User: The target is a serine hydrolase domain-containing protein from Varroa: MSGQKLRILALHGYQQDAASFRSKCGAFRQKTKSLADYVIIDAPLIIDGDSKKRGWLYENVEASASDSPEDPTGLQSSLDAIGDAVVKEGPFDGIFAFSQGASLACLLLHFLEKPHPTYKLNPRVNFRFIVCVCGVEPRSHQVATPIEIPSLHLIGKTDQVISPERARAFSRLFKNPEIFEYDGGHHVPASGETGNIIRKFLTNFLTAK

The starting minibinder is: MSRAERAARAKKEVKRIVARYQDALWDPSNTNEDRERIKEETIRQLEEVLATGDLEPKMARYTEKMVQHVRFNVTVIL

The predicted pose of the binder on its target:
Amino acid sequence: MSGQKLRILALHGYQQDAASFRSKCGAFRQKTKSLADYVIIDAPLIIDGDSKKRGWLYENVEASASDSPEDPTGLQSSLDAIGDAVVKEGPFDGIFAFSQGASLACLLLHFLEKPHPTYKLNPRVNFRFIVCVCGVEPRSHQVATPIEIPSLHLIGKTDQVISPERARAFSRLFKNPEIFEYDGGHHVPASGETGNIIRKFLTNFLTAK
Amino acid sequence: MSRAERAARAKKEVKRIVARYQDALWDPSNTNEDRERIKEETIRQLEEVLATGDLEPKMARYTEKMVQHVRFNVTVIL
Repeated sequence: MSGQKLRILALHGYQQDAASFRSKCGAFRQKTKSLADYVIIDAPLIIDGDSKKRGWLYENVEASASDSPEDPTGLQSSLDAIGDAVVKEGPFDGIFAFSQGASLACLLLHFLEKPHPTYKLNPRVNFRFIVCVCGVEPRSHQVATPIEIPSLHLIGKTDQVISPERARAFSRLFKNPEIFEYDGGHHVPASGETGNIIRKFLTNFLTAK
Repeated sequence: MSRAERAARAKKEVKRIVARYQDALWDPSNTNEDRERIKEETIRQLEEVLATGDLEPKMARYTEKMVQHVRFNVTVIL
């Protein structure tokens, strides 16, 4: 017995935007359309002065010092963007995060469980699960383990941007991670087998509201 | 040395300190004790650059916020 569709917040990778990510994850979203609707948002940080190249966290001092000296890692701006999305488009059941989007998501999920002394997160923000694709630890922040919510990790066996070893290390930040390693590189997978894995995972969260 | 030259040197020093800190966090061979030591050293070094008064306002603000970030960055909770 299924209830209403899950509502999932989607977080793109470094130097992407919502529009390009919508295209890049279209086949994935189609494979799960019976179970979930996705809301895709732009990350707040503009990278290299190009509004189509967005980030959740700064990768270097030059970008942060020029564009956002008050928020040197970009984390508070990104937490604010998530809070705004929850207010405007929520509530959400879960997160779907690609690459740096997963780096942000793990920080957010950690702070939901263990509030940070200085970072602020809108009290309406809450998520019941996460799907990470090519996830990686943030370069500028440490993440405590374990993150309690259920997680599915899709790891590209031939990923040359985020090695499988780093993505597996990322998954160990979560309690009881489910892992599927697909034949492919740094992209959102959409094979039939990937679709079956994702649908099985999402089915666990179908409940009446 | 001119004010512009001192500001450029101070900015370069902040960048070097921050880059070293981030590299240490990313290095899997560092223990939690190593990371705590580098955290303390990073704070001290950034505060020394702030104390010179050489940083331009935007970079000084960045550096102040970076000190706050490093101070409260989670090391490990197991």

How does it sit?

Expert: The structures and binding effects here are computed, not measured. The binder's first helix meets target Val61, Glu62, Arg139 and Gln142. Its third helix lies along the target's Val61 to Thr73 stretch, with binder Tyr62 among Val61, Ser64, Ala65, Pro69 and Pro72. Binder His69 and Asn73 hydrogen-bond to the backbone of the target loop around Ser140.

User: What does Leu25Phe do?

Expert: It is predicted to diminish binding sharply. Leu25, in the first helix, rests against target Gln142, whereas the mutant cannot be placed reliably. The ring may be too bulky there. The starting sequence remains the working design.

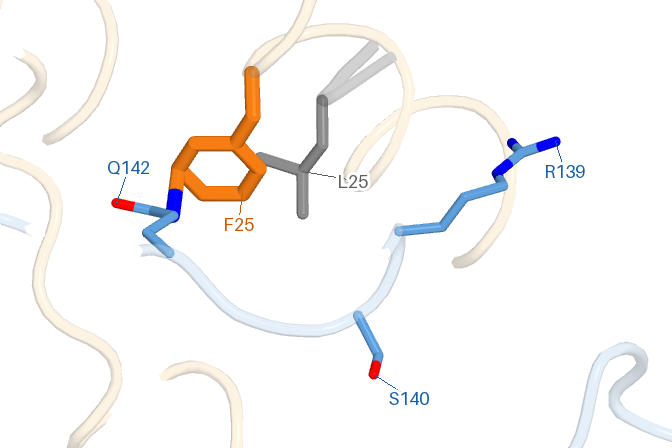
Leu25Phe near target Arg139, Ser140 and Gln142, with the old side chain gray, the new one orange and target residues blue. Here and below, any dashes link polar atoms that lie close in one sampled model; some don't hold up in repeat predictions, and the text doesn't count them.

User: And Ala19Lys + Lys58Arg + Tyr62Trp?

Expert: This mutant is expected to enhance affinity and becomes the working design. In the third helix, Trp62 keeps tyrosine's contacts, reaches target Glu62 and hydrogen-bonds to Ser64, plausibly helped by its larger ring. Arg58 retains lysine's contacts with target Ser66 and Pro69. Lys19, in the first helix, grazes target Glu62, while binder Lys15 loses its salt bridge there. No replacement can be credited individually.

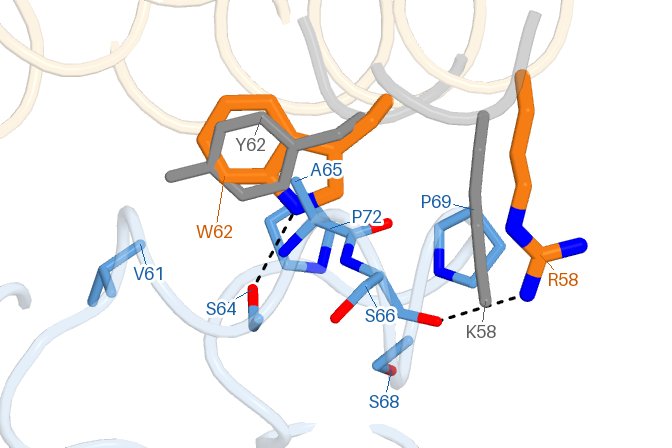
Tyr62Trp and Lys58Arg beside target Ser64, Ala65, Ser66 and Pro69.

User: What about Trp26Tyr?

Expert: Predicted binding is essentially unchanged, so Trp26 stays. This loop residue trades target Val136, Arg139 and Arg166 for Glu137, Pro138 and hydrogen bonds to the His141 and Val143 backbone. The two arrangements seem comparable.

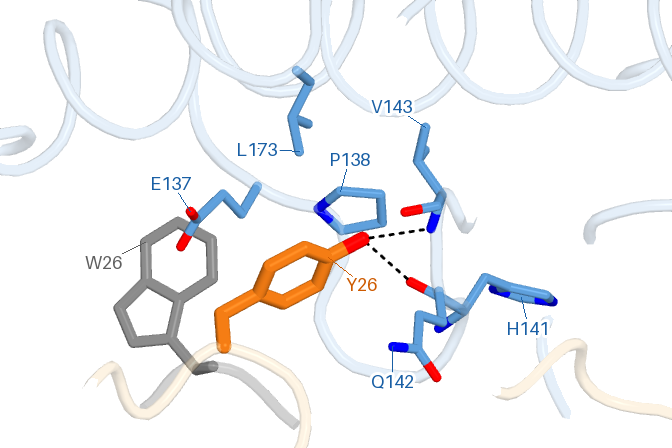
Trp26Tyr near target Glu137, Pro138, His141 and Val143, with the old binder overlaid on the new pose.

User: How does Trp26Phe + Met59Tyr + Lys65Arg fare?

Expert: It is expected to reduce affinity greatly and is dropped. Phe26 keeps only target Arg139, and its ring lacks the hydrogen-bond donor of tryptophan or tyrosine. In the third helix, Tyr59 still touches target Ala65, and Arg65 adds a salt bridge to Glu70. The loss could arise from any of them.

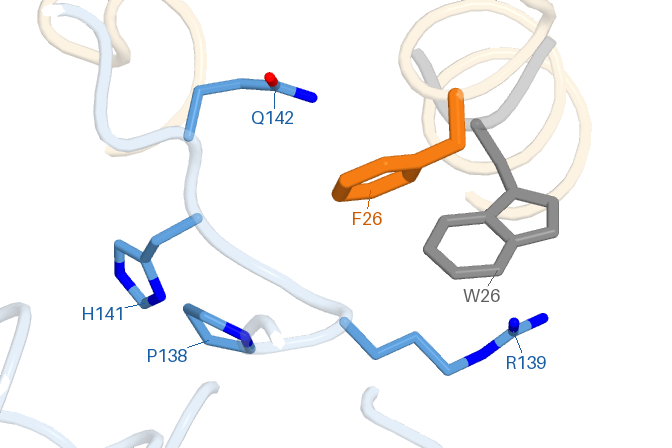
Trp26Phe near target Pro138, Arg139 and Gln142, with the old binder overlaid on the new pose.

User: What happens with Leu25Gln?

Expert: The replacement is predicted to diminish binding, so Leu25 stays. Glutamine exchanges leucine's packing against target Ser140 and Gln142 for a hydrogen bond to Gln142, which apparently does not make up for the lost nonpolar contact.

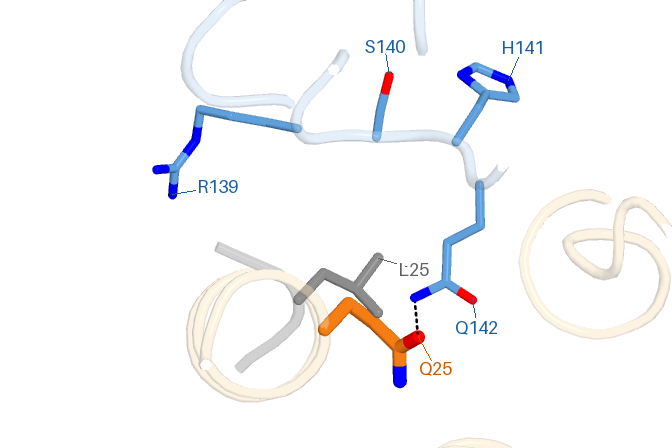
Leu25Gln beside target Ser140 and Gln142.

User: And Arg61Gly + Met66Asn + Gln68Ala?

Expert: A steep reduction in affinity is expected, and the working design stands. These third-helix positions supplied a salt bridge to target Glu70 and contacts with Val61 and Thr118, respectively. The mutant has no dependable modelled placement. Glycine may also loosen the helix, but the causes cannot be separated.

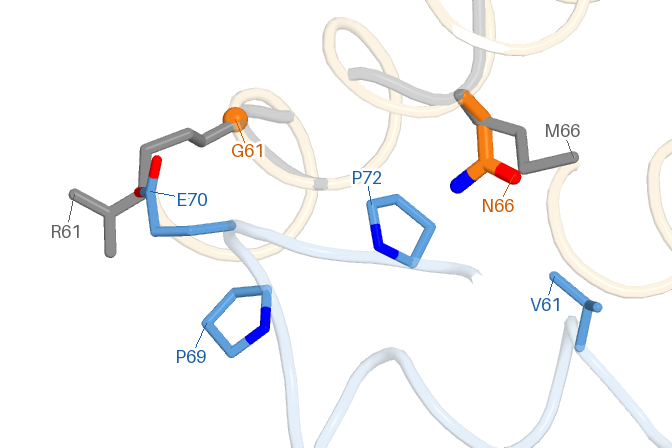
Arg61Gly and Met66Asn near target Val61 and Glu70, with the mutant overlaid on the earlier pose.

User: What of Val18Ile + Arg35Ala + Met59Gly?

Expert: Together they are predicted to diminish binding substantially and are not kept. Ile18, in the first helix, holds target Val61 but loses Glu62. Ala35, in the second, gives up a faint touch on target Gln142, and Gly59 loses Ala65. Reduced packing and a more flexible helix could both contribute.

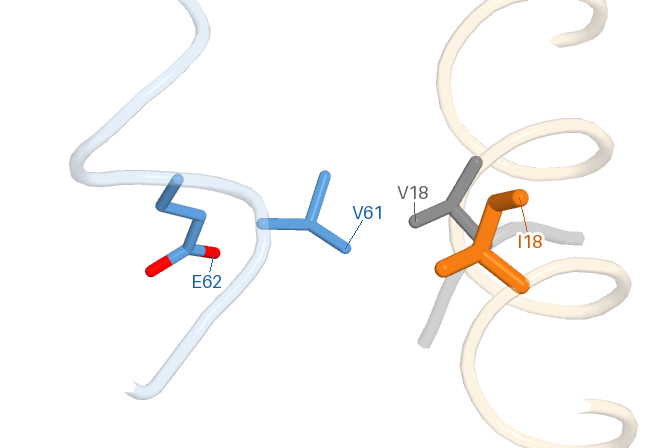
Val18Ile beside target Val61 and Glu62.

User: What does Met59Lys do alone?

Expert: It is expected to reduce affinity, so Met59 remains. Lysine still contacts target Ala65 and adds a salt bridge to Glu62, so the contacts do not explain the decline.

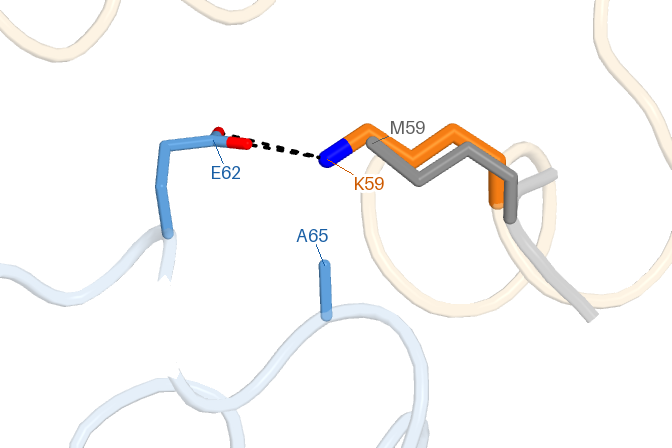
Met59Lys beside target Glu62 and Ala65.

User: And Gln22Lys?

Expert: This is predicted to diminish binding severely and is set aside. Gln22, in the first helix, hydrogen-bonds to target Ser140 and the Glu59 and Val61 backbone while lying against Arg139. The mutant's position is uncertain, but a positive charge so near that arginine may be unfavorable.

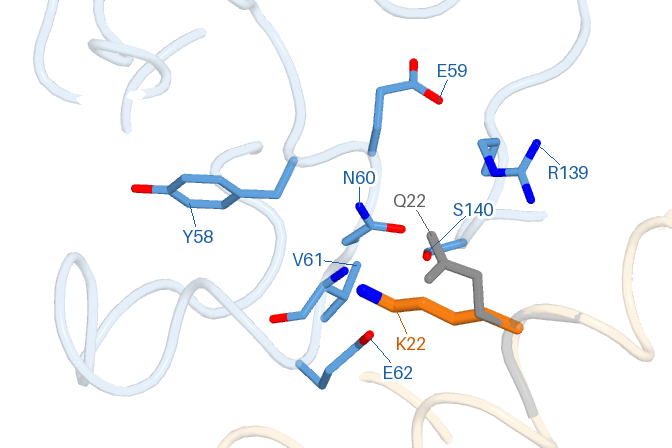
Gln22Lys near target Glu59, Val61, Arg139 and Ser140, with the mutant overlaid on the earlier pose.

User: How about Leu25Tyr?

Expert: Leu25Tyr is expected to reduce affinity markedly, so leucine stays. Tyrosine touches and hydrogen-bonds to target Gln142 but loses Ser140, and neighboring binder Trp26 changes partners. As with phenylalanine, a ring seems to fit poorly.

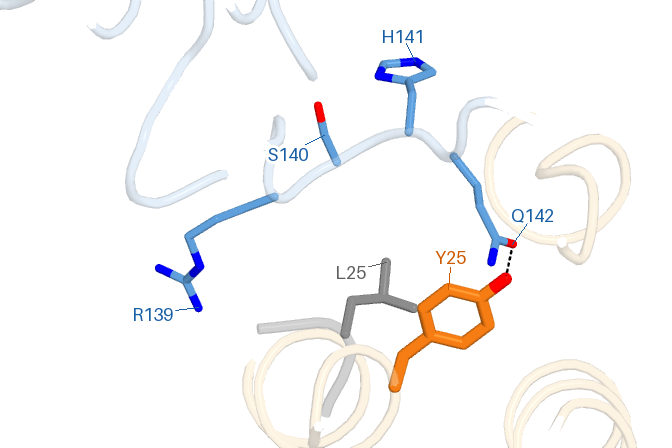
Leu25Tyr beside target Ser140 and Gln142.

User: What comes of Arg61Gln + Lys65Phe + Asn73Lys?

Expert: The combination is predicted to diminish binding greatly and is discarded. It removes positive charges beside target Glu70, along with the loop asparagine that hydrogen-bonds to the target's Ser140 and Gln142 backbone. No trustworthy arrangement emerges, and either loss might matter.

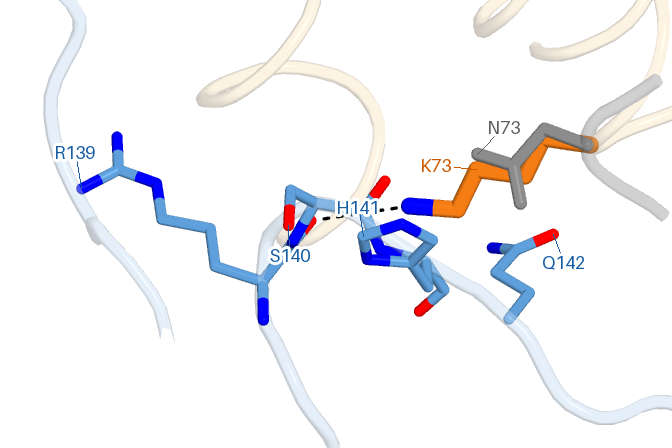
Asn73Lys beside target Ser140, His141 and Gln142.

User: And Val74Pro?

Expert: Proline is predicted to boost binding and joins the working design. In the binder's terminal loop, it keeps valine's contact with target Ala144 and adds Gln142, while binder Lys65 gains a salt bridge to target Glu70. Its rigid ring may steady the loop.

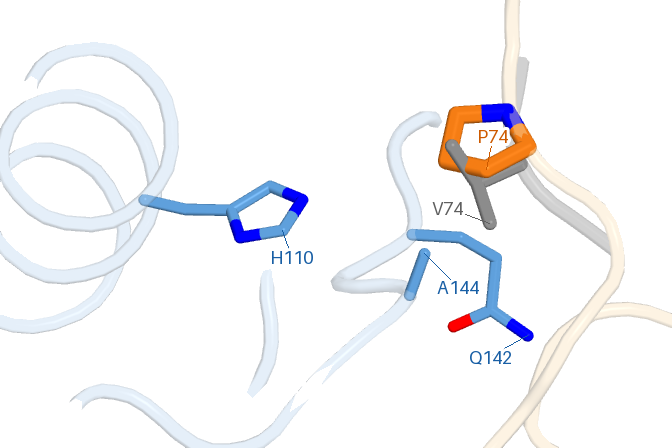
Val74Pro beside target Gln142 and Ala144.

User: What does Gln22Trp do?

Expert: It is expected to enhance affinity and is carried forward. Glutamine's hydrogen bonds to target Arg139 and Ser140 give way to packing against Asn60, Val61, Arg139 and Ser140. A broad, uncharged ring seems to bridge these two stretches of the target without the repulsion lysine might bring.

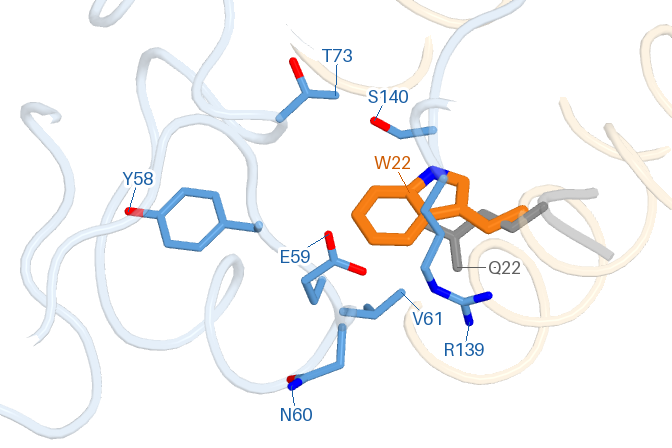
Gln22Trp among target Asn60, Val61, Arg139 and Ser140.

User: What about Trp62Tyr + Asn73Thr + Ile77Gln?

Expert: A large reduction in affinity is expected, so none is kept. Tyr62 loses target Val61 and the hydrogen bond to Ser64's backbone, though it still bonds to that side chain. The shorter Thr73 touches target Gln142 but loses asparagine's backbone bonds. Gln77, in the terminal loop, swaps target Gln142 for a hydrogen bond to Glu137. Their separate effects are unknown.

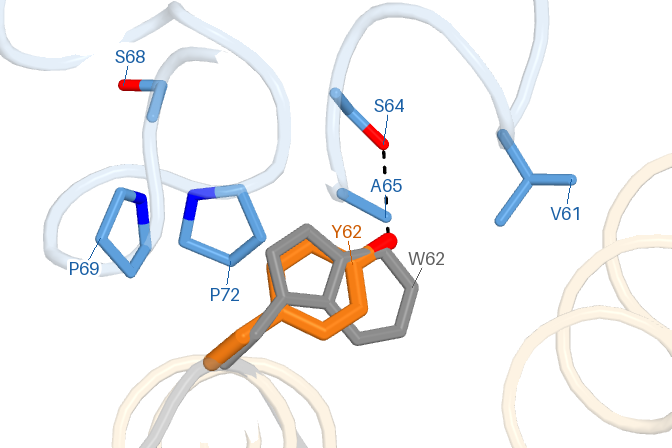
Trp62Tyr among target Val61, Ser64, Ala65, Pro69 and Pro72.

User: And Lys19Gly + Trp22Phe + Leu25Ile?

Expert: This mutant is predicted to diminish binding and is not adopted. Gly19 removes a positive charge near target Arg139 but may destabilize the first helix. Phe22 no longer reaches target Asn60 or Val61, while Ile25 preserves leucine's contacts. The smaller ring is a plausible, unproven cause.

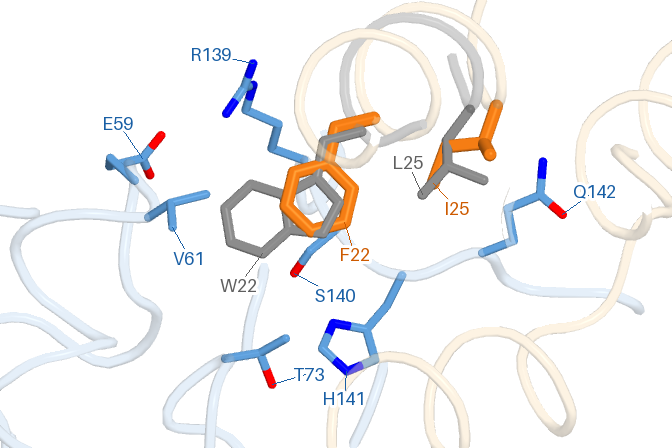
Trp22Phe and Leu25Ile near target Val61, Arg139, Ser140 and Gln142.

User: Which design is best overall?

Expert: The one carrying Ala19Lys + Gln22Trp + Lys58Arg + Tyr62Trp + Val74Pro. It is expected to enhance affinity greatly over the start, and its interface is modelled with confidence.

Its sequence is: MSRAERAARAKKEVKRIVKRYWDALWDPSNTNEDRERIKEETIRQLEEVLATGDLEPRMARWTEKMVQHVRFNPTVIL

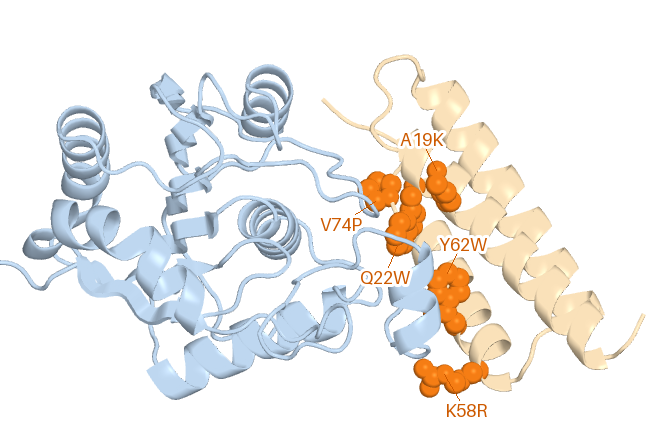
The final complex, with the target pale blue, the binder pale orange and side chains that differ from the start as orange spheres.

User: What does this target want from a binder?

Expert: The predictions favor tryptophan at binder position 22, spanning target Val61 and Arg139, and proline at 74, against target Gln142 and Ala144. Position 25 suits an aliphatic side chain like leucine, 26 accepts tryptophan or tyrosine, and 59 prefers methionine to lysine.

Evidence from combined replacements is less direct, but supports Trp62 between target Val61 and Pro72, positive side chains at 61 and 65 beside target Glu70, and Asn73 bonding to the target backbone.

The predictions argue against rings or glutamine at 25, lysine at 22 and, more tentatively, glycine in the helices. An added salt bridge or hydrogen bond does not by itself ensure stronger predicted binding.